The target is a tRNA-splicing endonuclease subunit Sen15 domain-containing protein from Agaricomycetes.

Target sequence: MEAHATYPALAPFLPKYSPAAQGAAFQTYNDLLLSQRWADLQVRDLPACARCAFDGVPLNSGDNARATVVPCSLAETISLEWLDKAFEGVGRPERLYLAIVSDDSSVVYYKLTSGINKPPV

Starting nanobody, numbered sequentially rather than by an antibody scheme: EVQLVESGGGVVQPGRSLRLSCAASGFTLSGYIMHWVRQAPGKGLEWIGNILPLGLKIYNPSLKSLVTISRDDSTNTLYLQMNSLRAEDTAIYYCAKGEPDIHYLTPLSGIDYWGKGTLVTVSS

Folding the sequences together gives this model.
């Protein structure tokens, strides 16, 4: 696999967003692809949160179900409203994670749990 | 044994600032999602915000401009800084230890251990 400054899949999305969002998206995509080894990794636009997000099949998930990841830099300030916008903007997935990217480029994932089962729109 | 002890409450004039402390023992704060919650007299619980192990902070949007959560890992202490206090900020303030997952629609459901609380009274 090739380490590249810009992945073709990210190129349509990154220029419209802040440097922090660009960096978080790149590091998360890189980690999902190369370290976590997710299958069928796809990029989605998430303009409500001014970034892109990712969905794919986690390695060793056991059920091959898709999961969605929203990248976030540790330097950003977020709120519950922001998280709700992220959930809605990626289509109310059953498995949603927040990826937090540190300034040393490490990525840590947190599962997002809604607790509320809303009908799809 | 997990213990959370809040302090720094008391009577304060409107417009002033106050910093609450939460001393933790029996666990390392930076390994867990830590929360602040308050309960005004006759009201339900209101989640204020949390801080993740990495230091990312997530706030209740209605309180975001008024509060700052921080953590001192060397003293295992959680802080809540409150500014421009108003009478409606009168409440018992609790720190709390959370579950590993982020509960973004029902954040109180992500709390597994509560402190005893410290009373803040904002009165002219």
């Amino acid at each position: 696999m090739e380490a590249h400054a810009t992945y073709p899949a990210l190129a349509p999305f990154l220029p419209k967003y802040s440097p922090a969002a660009q960096g978080a998206a790149f590091q998360t995509y890189n980690d999902l692809l190369l370290s976590q080894r997710w299958a069928d990794l796809q990029v989605r636009d998430l303009p409500a949160c001014a970034r892109c997000a990712f969905d794919g099949v986690p390695l060793n998930s056991g059920d091959n179900a898709r999961a969605t990841v929203v990248p976030c830099s540790l330097a950003e300030t977020i709120s519950l409203e922001w998280l709700d916008k992220a959930f809605e903007g990626v289509g109310r997935p059953e498995r949603l994670y927040l990826a937090i990217v540190s300034d040393d480029s490490s990525v840590v994932y947190y599962k997002l749990t809604s607790g509320i089962n809303k009908p799809p729109v | 044994e997990v213990q959370l002890v809040e302090s720094g409450g008391g009577v304060v004039q409107p417009g002033r600032s106050l910093r609450l402390s939460c001393a933790a023992s029996g666990f390392t704060l930076s390994g867990y999602i830590m929360h602040w919650v308050r309960q005004a007299p006759g009201k339900g619980l209101e989640w204020i915000g949390n801080i993740l192990p990495l230091g990312l902070k997530i706030y209740n949007p209605s309180l975001k401009s008024l509060v700052t959560i921080s953590r001192d890992d060397s003293t295992n202490t959680l802080y809540l800084q409150m500014n421009s206090l108003r009478a409606e900020d009168t409440a018992i303030y609790y720190c709390a230890k959370g579950e590993p997952d982020i509960h973004y629609l029902t954040p109180l459901s992500g709390i597994d251990y509560w402190g005893k609380g410290t009373l803040v009274t904002v009165s002219s």

Every structure and outcome here comes from comparing computer predictions, and none is measured.

Q: What happens with Leu56Ala, in the binder's CDR2?

A: Predicted binding is about the same, so the starting design stays. Leucine touches the target's Leu74, Ile78 and Ile100, while alanine reaches only Ile100. New contacts elsewhere, including a backbone hydrogen bond from binder Leu54 to target Tyr110, may offset the loss.

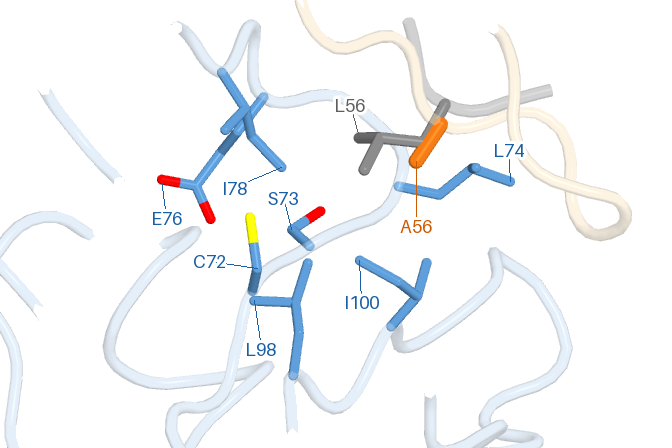
Leu56Ala is shown with the old side chain gray, the new one orange, and target residues, including Leu74, Ile78 and Ile100, blue. Throughout, dashed lines are the polar contacts of just the one model drawn; the description keeps to bonds found in a majority of the models.

Q: How does Leu56Phe fare at the same position?

A: Predicted binding is much stronger, and this variant becomes the best design so far. Phenylalanine keeps leucine's partners and adds the target's Cys72, Glu76 and Leu98. The broad ring probably fills a largely hydrophobic patch that leucine and alanine cover only in part. The binder's framework Lys64 also gains a hydrogen bond to the backbone of target Thr77.

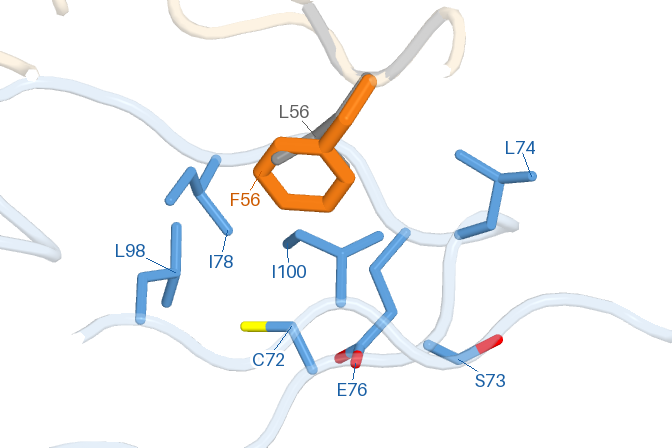
Leu56Phe appears among target residues including Cys72, Leu74, Glu76, Ile78, Leu98 and Ile100.

Q: What does Lys57Ile do, next along CDR2?

A: It weakens predicted binding and is dropped. Lys57 shares a backbone hydrogen bond with target Ile78, whereas isoleucine only grazes Thr77 and Ile78. Binder Lys64 also loses its hold on target Thr77. A side chain that branches close to the backbone may disturb the alignment of the two chains here.

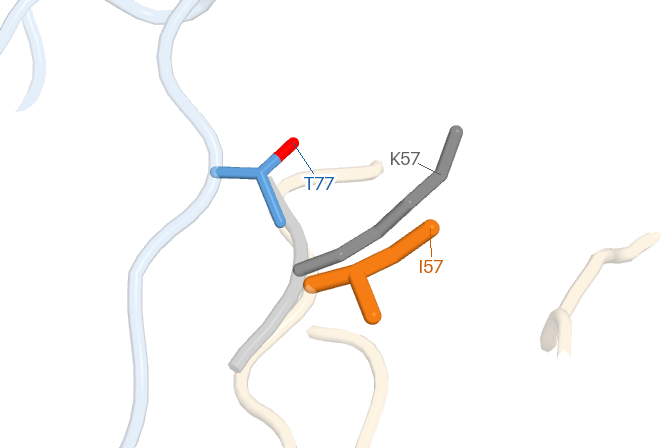
Lys57Ile is drawn beside target Thr77.

Q: What about Pro100Ile, in the binder's CDR3?

A: Predicted binding is weaker, so proline stays. Either residue makes only glancing contact with target Tyr110, so direct contacts do not explain the result. Proline's rigid ring may help shape the loop, which would fit binder Leu105 losing contact with target Asp84.

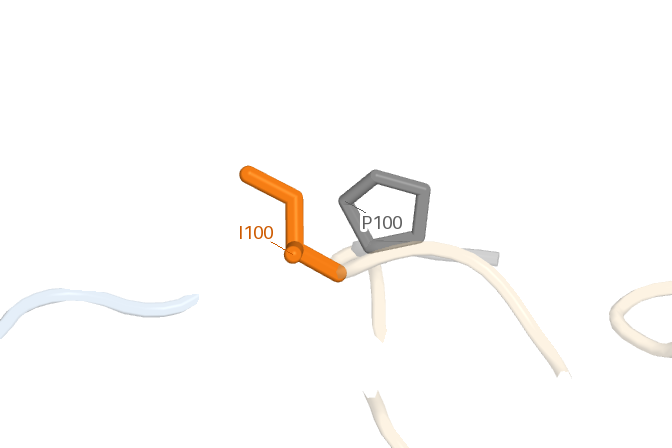
Pro100Ile is shown with no target residue near enough to draw.

Q: How does Leu54Val, in CDR2, compare with the best design so far?

A: Its predicted binding is stronger, and Val54 is carried forward with Phe56. Leucine rests against the target's Ile100 and Val108. Valine keeps Ile100, exchanges Val108 for Leu74 and Tyr110, and hydrogen bonds to Tyr110 through its backbone. The shorter hydrophobic side chain may let the loop settle closer, outweighing losses elsewhere, such as the hydrogen bond from binder Lys64 to target Thr77.

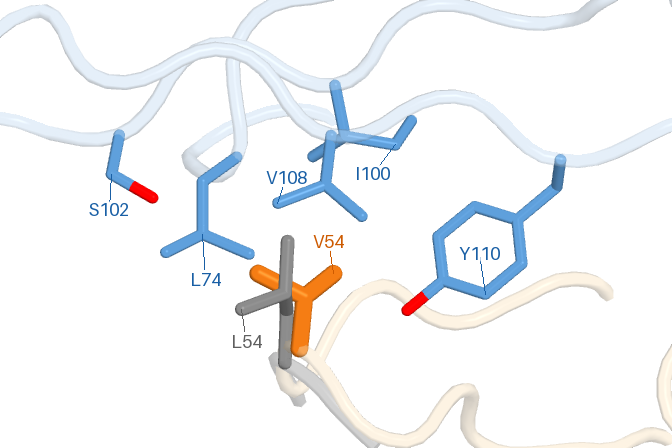
Leu54Val sits among target Leu74, Ile100, Ser102, Val108 and Tyr110.

Q: What follows from Tyr104Pro, in CDR3?

A: The variant has weaker predicted binding and is set aside. Proline retains tyrosine's contacts with the target's Leu83, Phe87 and Leu112 but misses Thr113 and Ser114, and binder Leu105 also parts from Ser114. A new hydrogen bond between binder Asp101 and target Thr113 apparently cannot make up for a smaller, stiffer residue here.

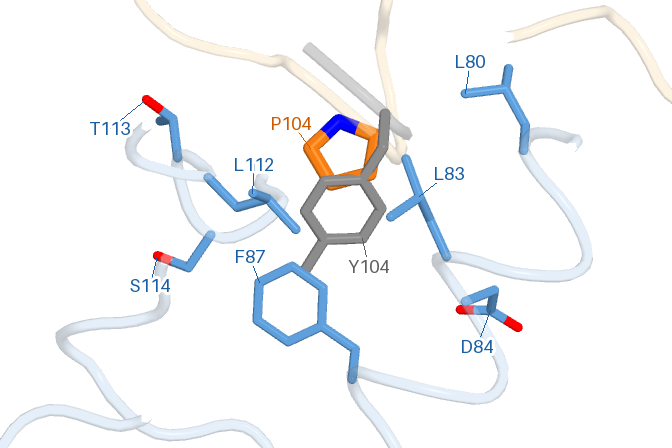
Tyr104Pro is shown with target residues including Leu83, Phe87, Leu112, Thr113 and Ser114.

Q: And Ile102Trp, in the same loop?

A: Predicted binding weakens, so isoleucine remains. Ile102 lies against the target's Leu98, Tyr110 and Leu112 while its backbone pairs with those of Lys111 and Thr113. Tryptophan gives up all of this and meets target Leu80 instead, and nearby binder residues lose contacts too. Its bulk probably cannot fit while the loop stays paired with the target strand.

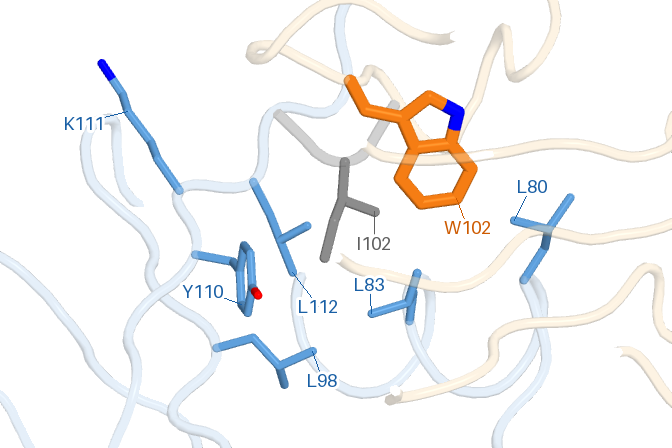
Ile102Trp is drawn with target Leu80, Leu83, Leu98, Tyr110, Lys111 and Leu112.

Q: What is the effect of Gly55Trp, in CDR2?

A: Binding is predicted to be weaker, and glycine is kept. Despite its size, tryptophan merely brushes target Leu74, as glycine does. Binder Val54 gains target Val108, while binder Lys64 loses target Ile78. These shifts give no clear explanation, though the loop may need a backbone shape that glycine adopts more easily.

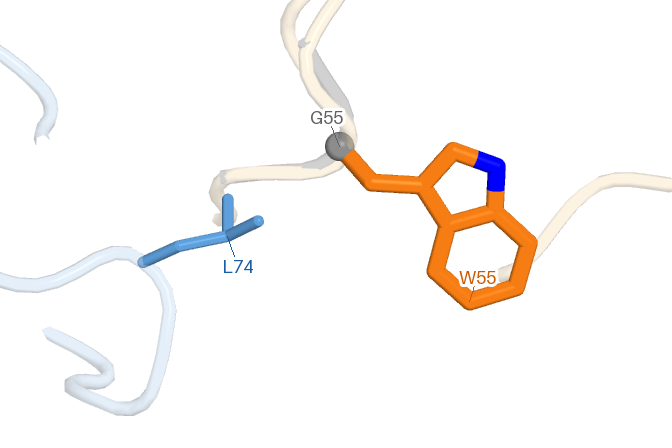
Gly55Trp appears next to target Leu74.

Q: What happens when Glu99Asp and His103Ile are made together in CDR3?

A: Predicted binding is stronger, and both changes join the best design so far. Position 99 has no consistent target contact before or after. His103 touches only target Thr113, but Ile103 nestles against Leu98, Tyr110 and Leu112 and forms backbone hydrogen bonds with Lys111 and Thr113.

That role previously belonged to binder Ile102, so the loop appears to slide along the target by one residue. Binder Asp101 also gains a backbone hydrogen bond with target Lys111, although binder Lys57 loses its bond with target Ile78. The longer CDR3 pairing may explain the gain, but neither change is tested alone, so the credit belongs to the pair.

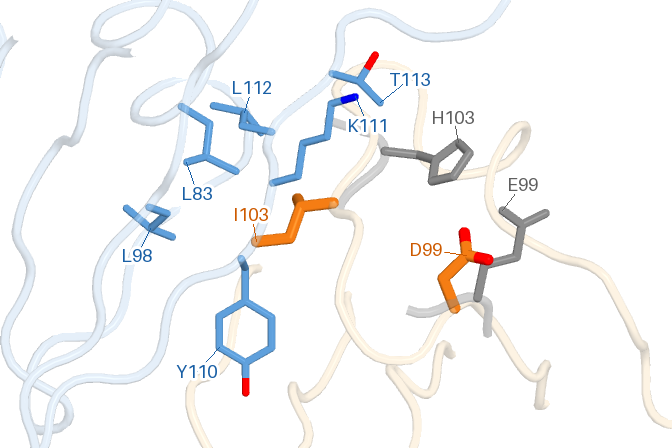
The Glu99Asp and His103Ile variant is shown with target Leu83, Leu98 and Tyr110 through Thr113.

Q: Where does Leu105Asn, further along CDR3, leave the design?

A: With weaker predicted binding, so leucine stays. Leu105 now contacts the target's Leu83, Phe87, Leu112 and Ser114 and pairs with the backbone of Thr113. Asparagine hydrogen bonds to Ser114 and the backbone of Gly115 but leaves the other partners. Those polar bonds seem a poor trade for covering a hydrophobic patch.

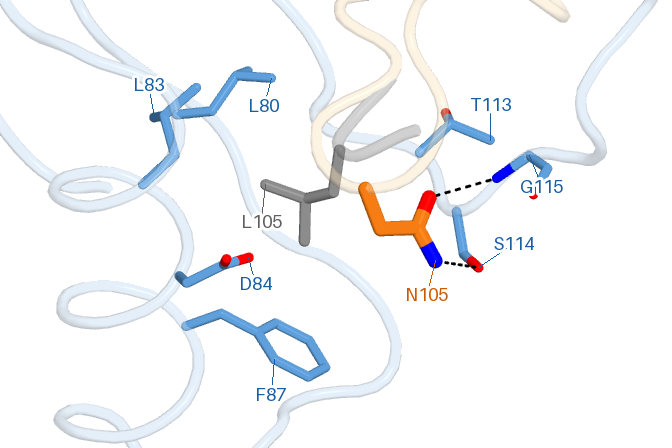
Leu105Asn lies near target residues including Leu83, Phe87, Ser114 and Gly115.

Q: How does Tyr59Arg, in CDR2, turn out?

A: Predicted binding is essentially unchanged, and Tyr59 is retained. Arginine loses tyrosine's contact with target Thr77, as does binder Lys64, but it preserves the backbone hydrogen bonds with target Ile78 and Leu80. This suggests that the position contributes mainly through its backbone.

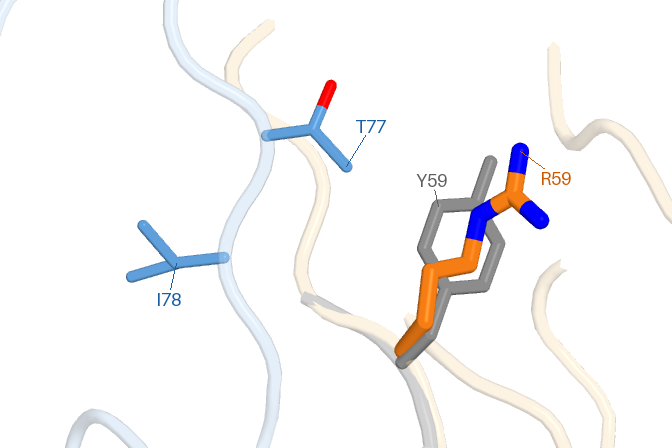
Tyr59Arg is drawn alongside target Thr77 and Ile78.

Q: What comes of combining Ile58Arg and Tyr59Thr in CDR2?

A: Predicted binding is far weaker, and neither change is kept. Ile58 touches the target's Ile78, Ser79 and Leu83, of which arginine retains only Leu83. Thr59 hardly reaches target Leu80, and the backbone hydrogen bonds with Ile78 and Leu80 disappear. A charge on a hydrophobic surface and the broken pairing are both plausible causes, and this variant cannot separate them.

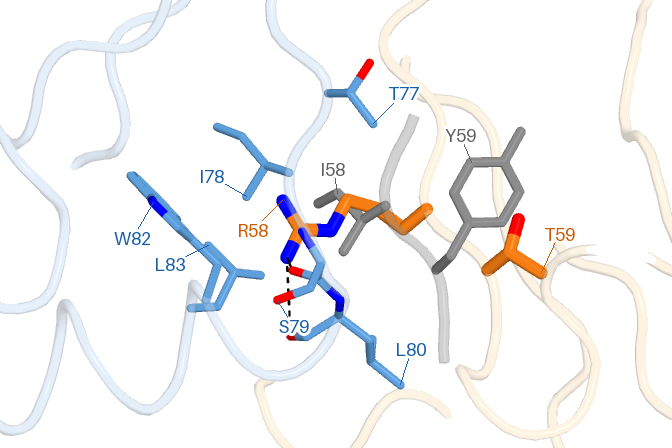
Ile58Arg and Tyr59Thr appear with target Thr77 through Leu80, Trp82 and Leu83.

Q: What about Ile58Trp with Tyr59Leu?

A: This pair weakens predicted binding and is not carried forward. Tryptophan contacts the target's Ile78, Leu80, Leu83 and Leu98 and hydrogen bonds to the backbone of Ile78. However, Leu59 has no lasting contact, so its backbone pairing is gone, and binder Pro61 leaves target Ser79 and Glu81. Extra packing seems unable to replace that pairing, whichever change disrupts it.

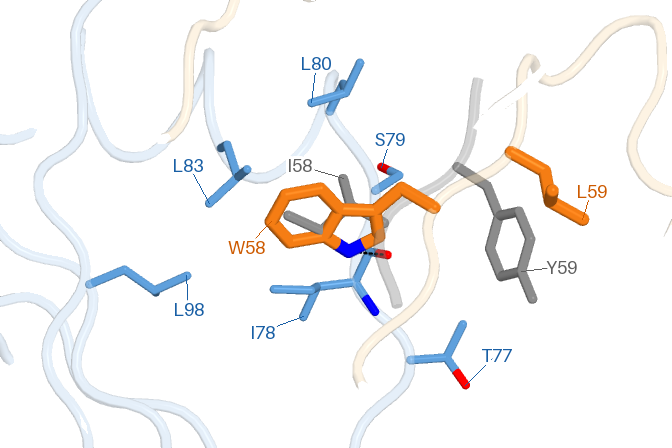
Ile58Trp and Tyr59Leu are shown with target Thr77 through Leu80, Leu83 and Leu98.

Q: What does Ile102Thr do in CDR3?

A: It leaves predicted binding about level, and Ile102 stays. Both residues only skim the target's Lys111 and Thr113. With binder Ile103 now occupying the hydrophobic site, position 102 probably has little to lose from a small polar side chain.

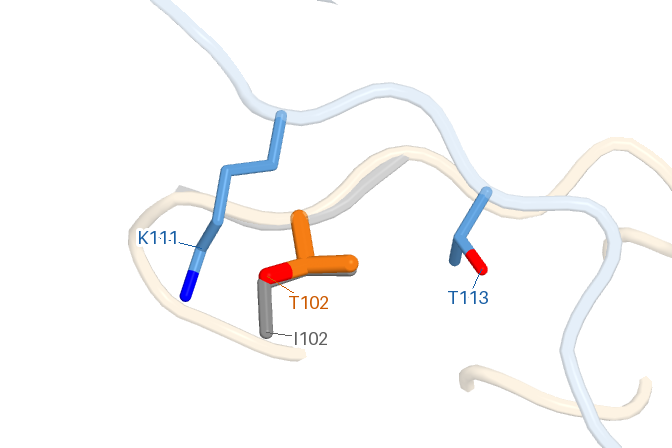
Ile102Thr sits beside target Lys111 and Thr113.

Q: How does the neighbouring change Asp101Tyr fare?

A: There is little difference in predicted binding, so aspartate remains. Both residues form the same backbone hydrogen bond with target Lys111, which may matter more than the side chain. Elsewhere, gains and losses seem to balance: binder Asp112 forms a salt bridge with target Lys118, for example, while binder Thr106 loses its hydrogen bond to target Ser114.

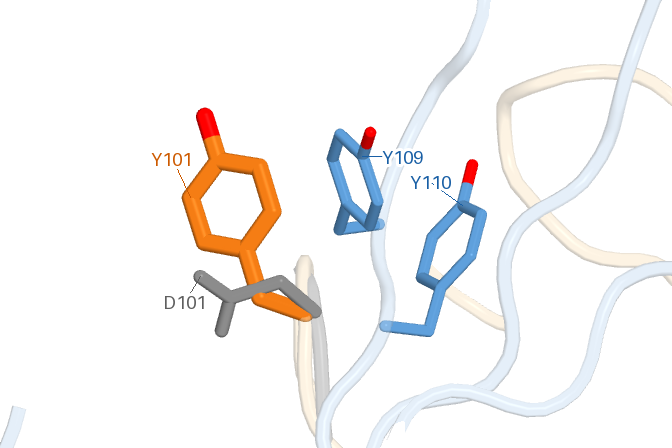
Asp101Tyr is drawn with target Tyr109 and Tyr110.

Q: What is the result of Pro53Phe, in CDR2?

A: Predicted binding comes out weaker, and proline is kept. Its ring rests against target Tyr110, while phenylalanine replaces that packing with a backbone hydrogen bond to the same residue. The compact, rigid proline may both fit the aromatic surface better and steady the loop.

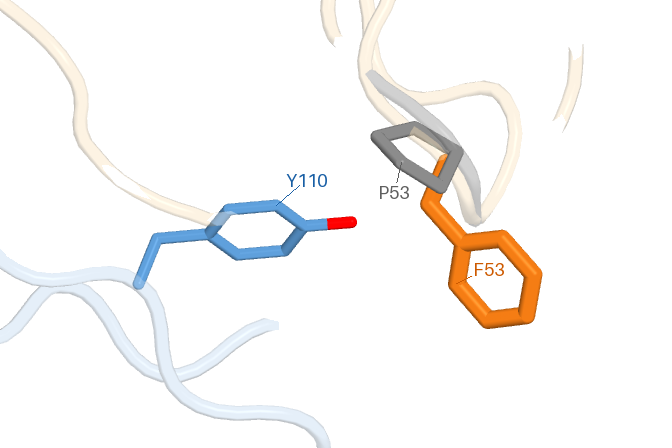
Pro53Phe appears next to target Tyr110.

Q: Which design is best overall?

A: It carries Leu54Val, Leu56Phe, Glu99Asp and His103Ile. Its predicted binding is much stronger than that of the starting design, and its interface is modelled with confidence.

Final sequence: EVQLVESGGGVVQPGRSLRLSCAASGFTLSGYIMHWVRQAPGKGLEWIGNILPVGFKIYNPSLKSLVTISRDDSTNTLYLQMNSLRAEDTAIYYCAKGDPDIIYLTPLSGIDYWGKGTLVTVSS

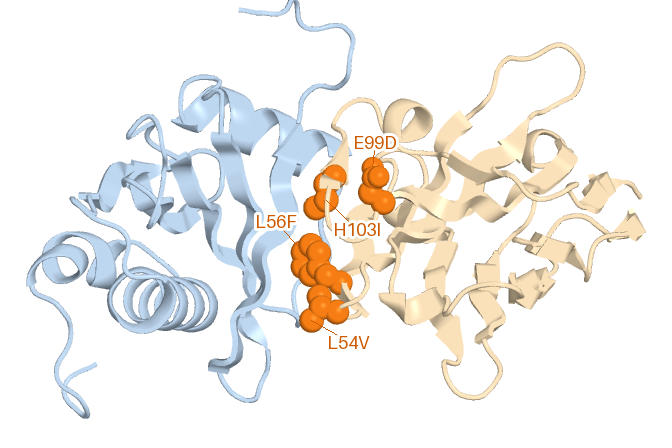
The whole final complex shows the target in pale blue, the binder in pale orange, and the side chains that differ from the start as orange spheres.

Q: What does this target want from a binder?

A: The predictions favor backbone pairing along two stretches of the target, each flanked by well-fitted hydrophobic side chains. In CDR2, binder position 59 pairs with target Ile78 and Leu80, and either tyrosine or arginine serves. Nearby, they favor an aromatic ring at binder position 56, against target Cys72, Leu74, Ile78 and Ile100. Compact valine at 54 and proline at 53 suit target Tyr110. Isoleucine at 58 fits against target Ile78 and Leu83, though its replacements are tested only alongside another change.

In CDR3, binder positions 101, 103 and 105 pair with the target strand at Lys111 and Thr113. The favored side chains are aliphatic: Ile103 against target Leu98, Tyr110 and Leu112, and Leu105 against target Leu83, Phe87 and Leu112. In this arrangement, position 101 tolerates tyrosine and 102 tolerates threonine.

The predictions disfavor the bulky aromatics tried at binder positions 53, 55 and 102, isoleucine at 57 or 100, proline at 104 and polar asparagine at 105. They also disfavor changes at 58 and 59 that break the backbone pairing, even when those changes add side-chain contacts.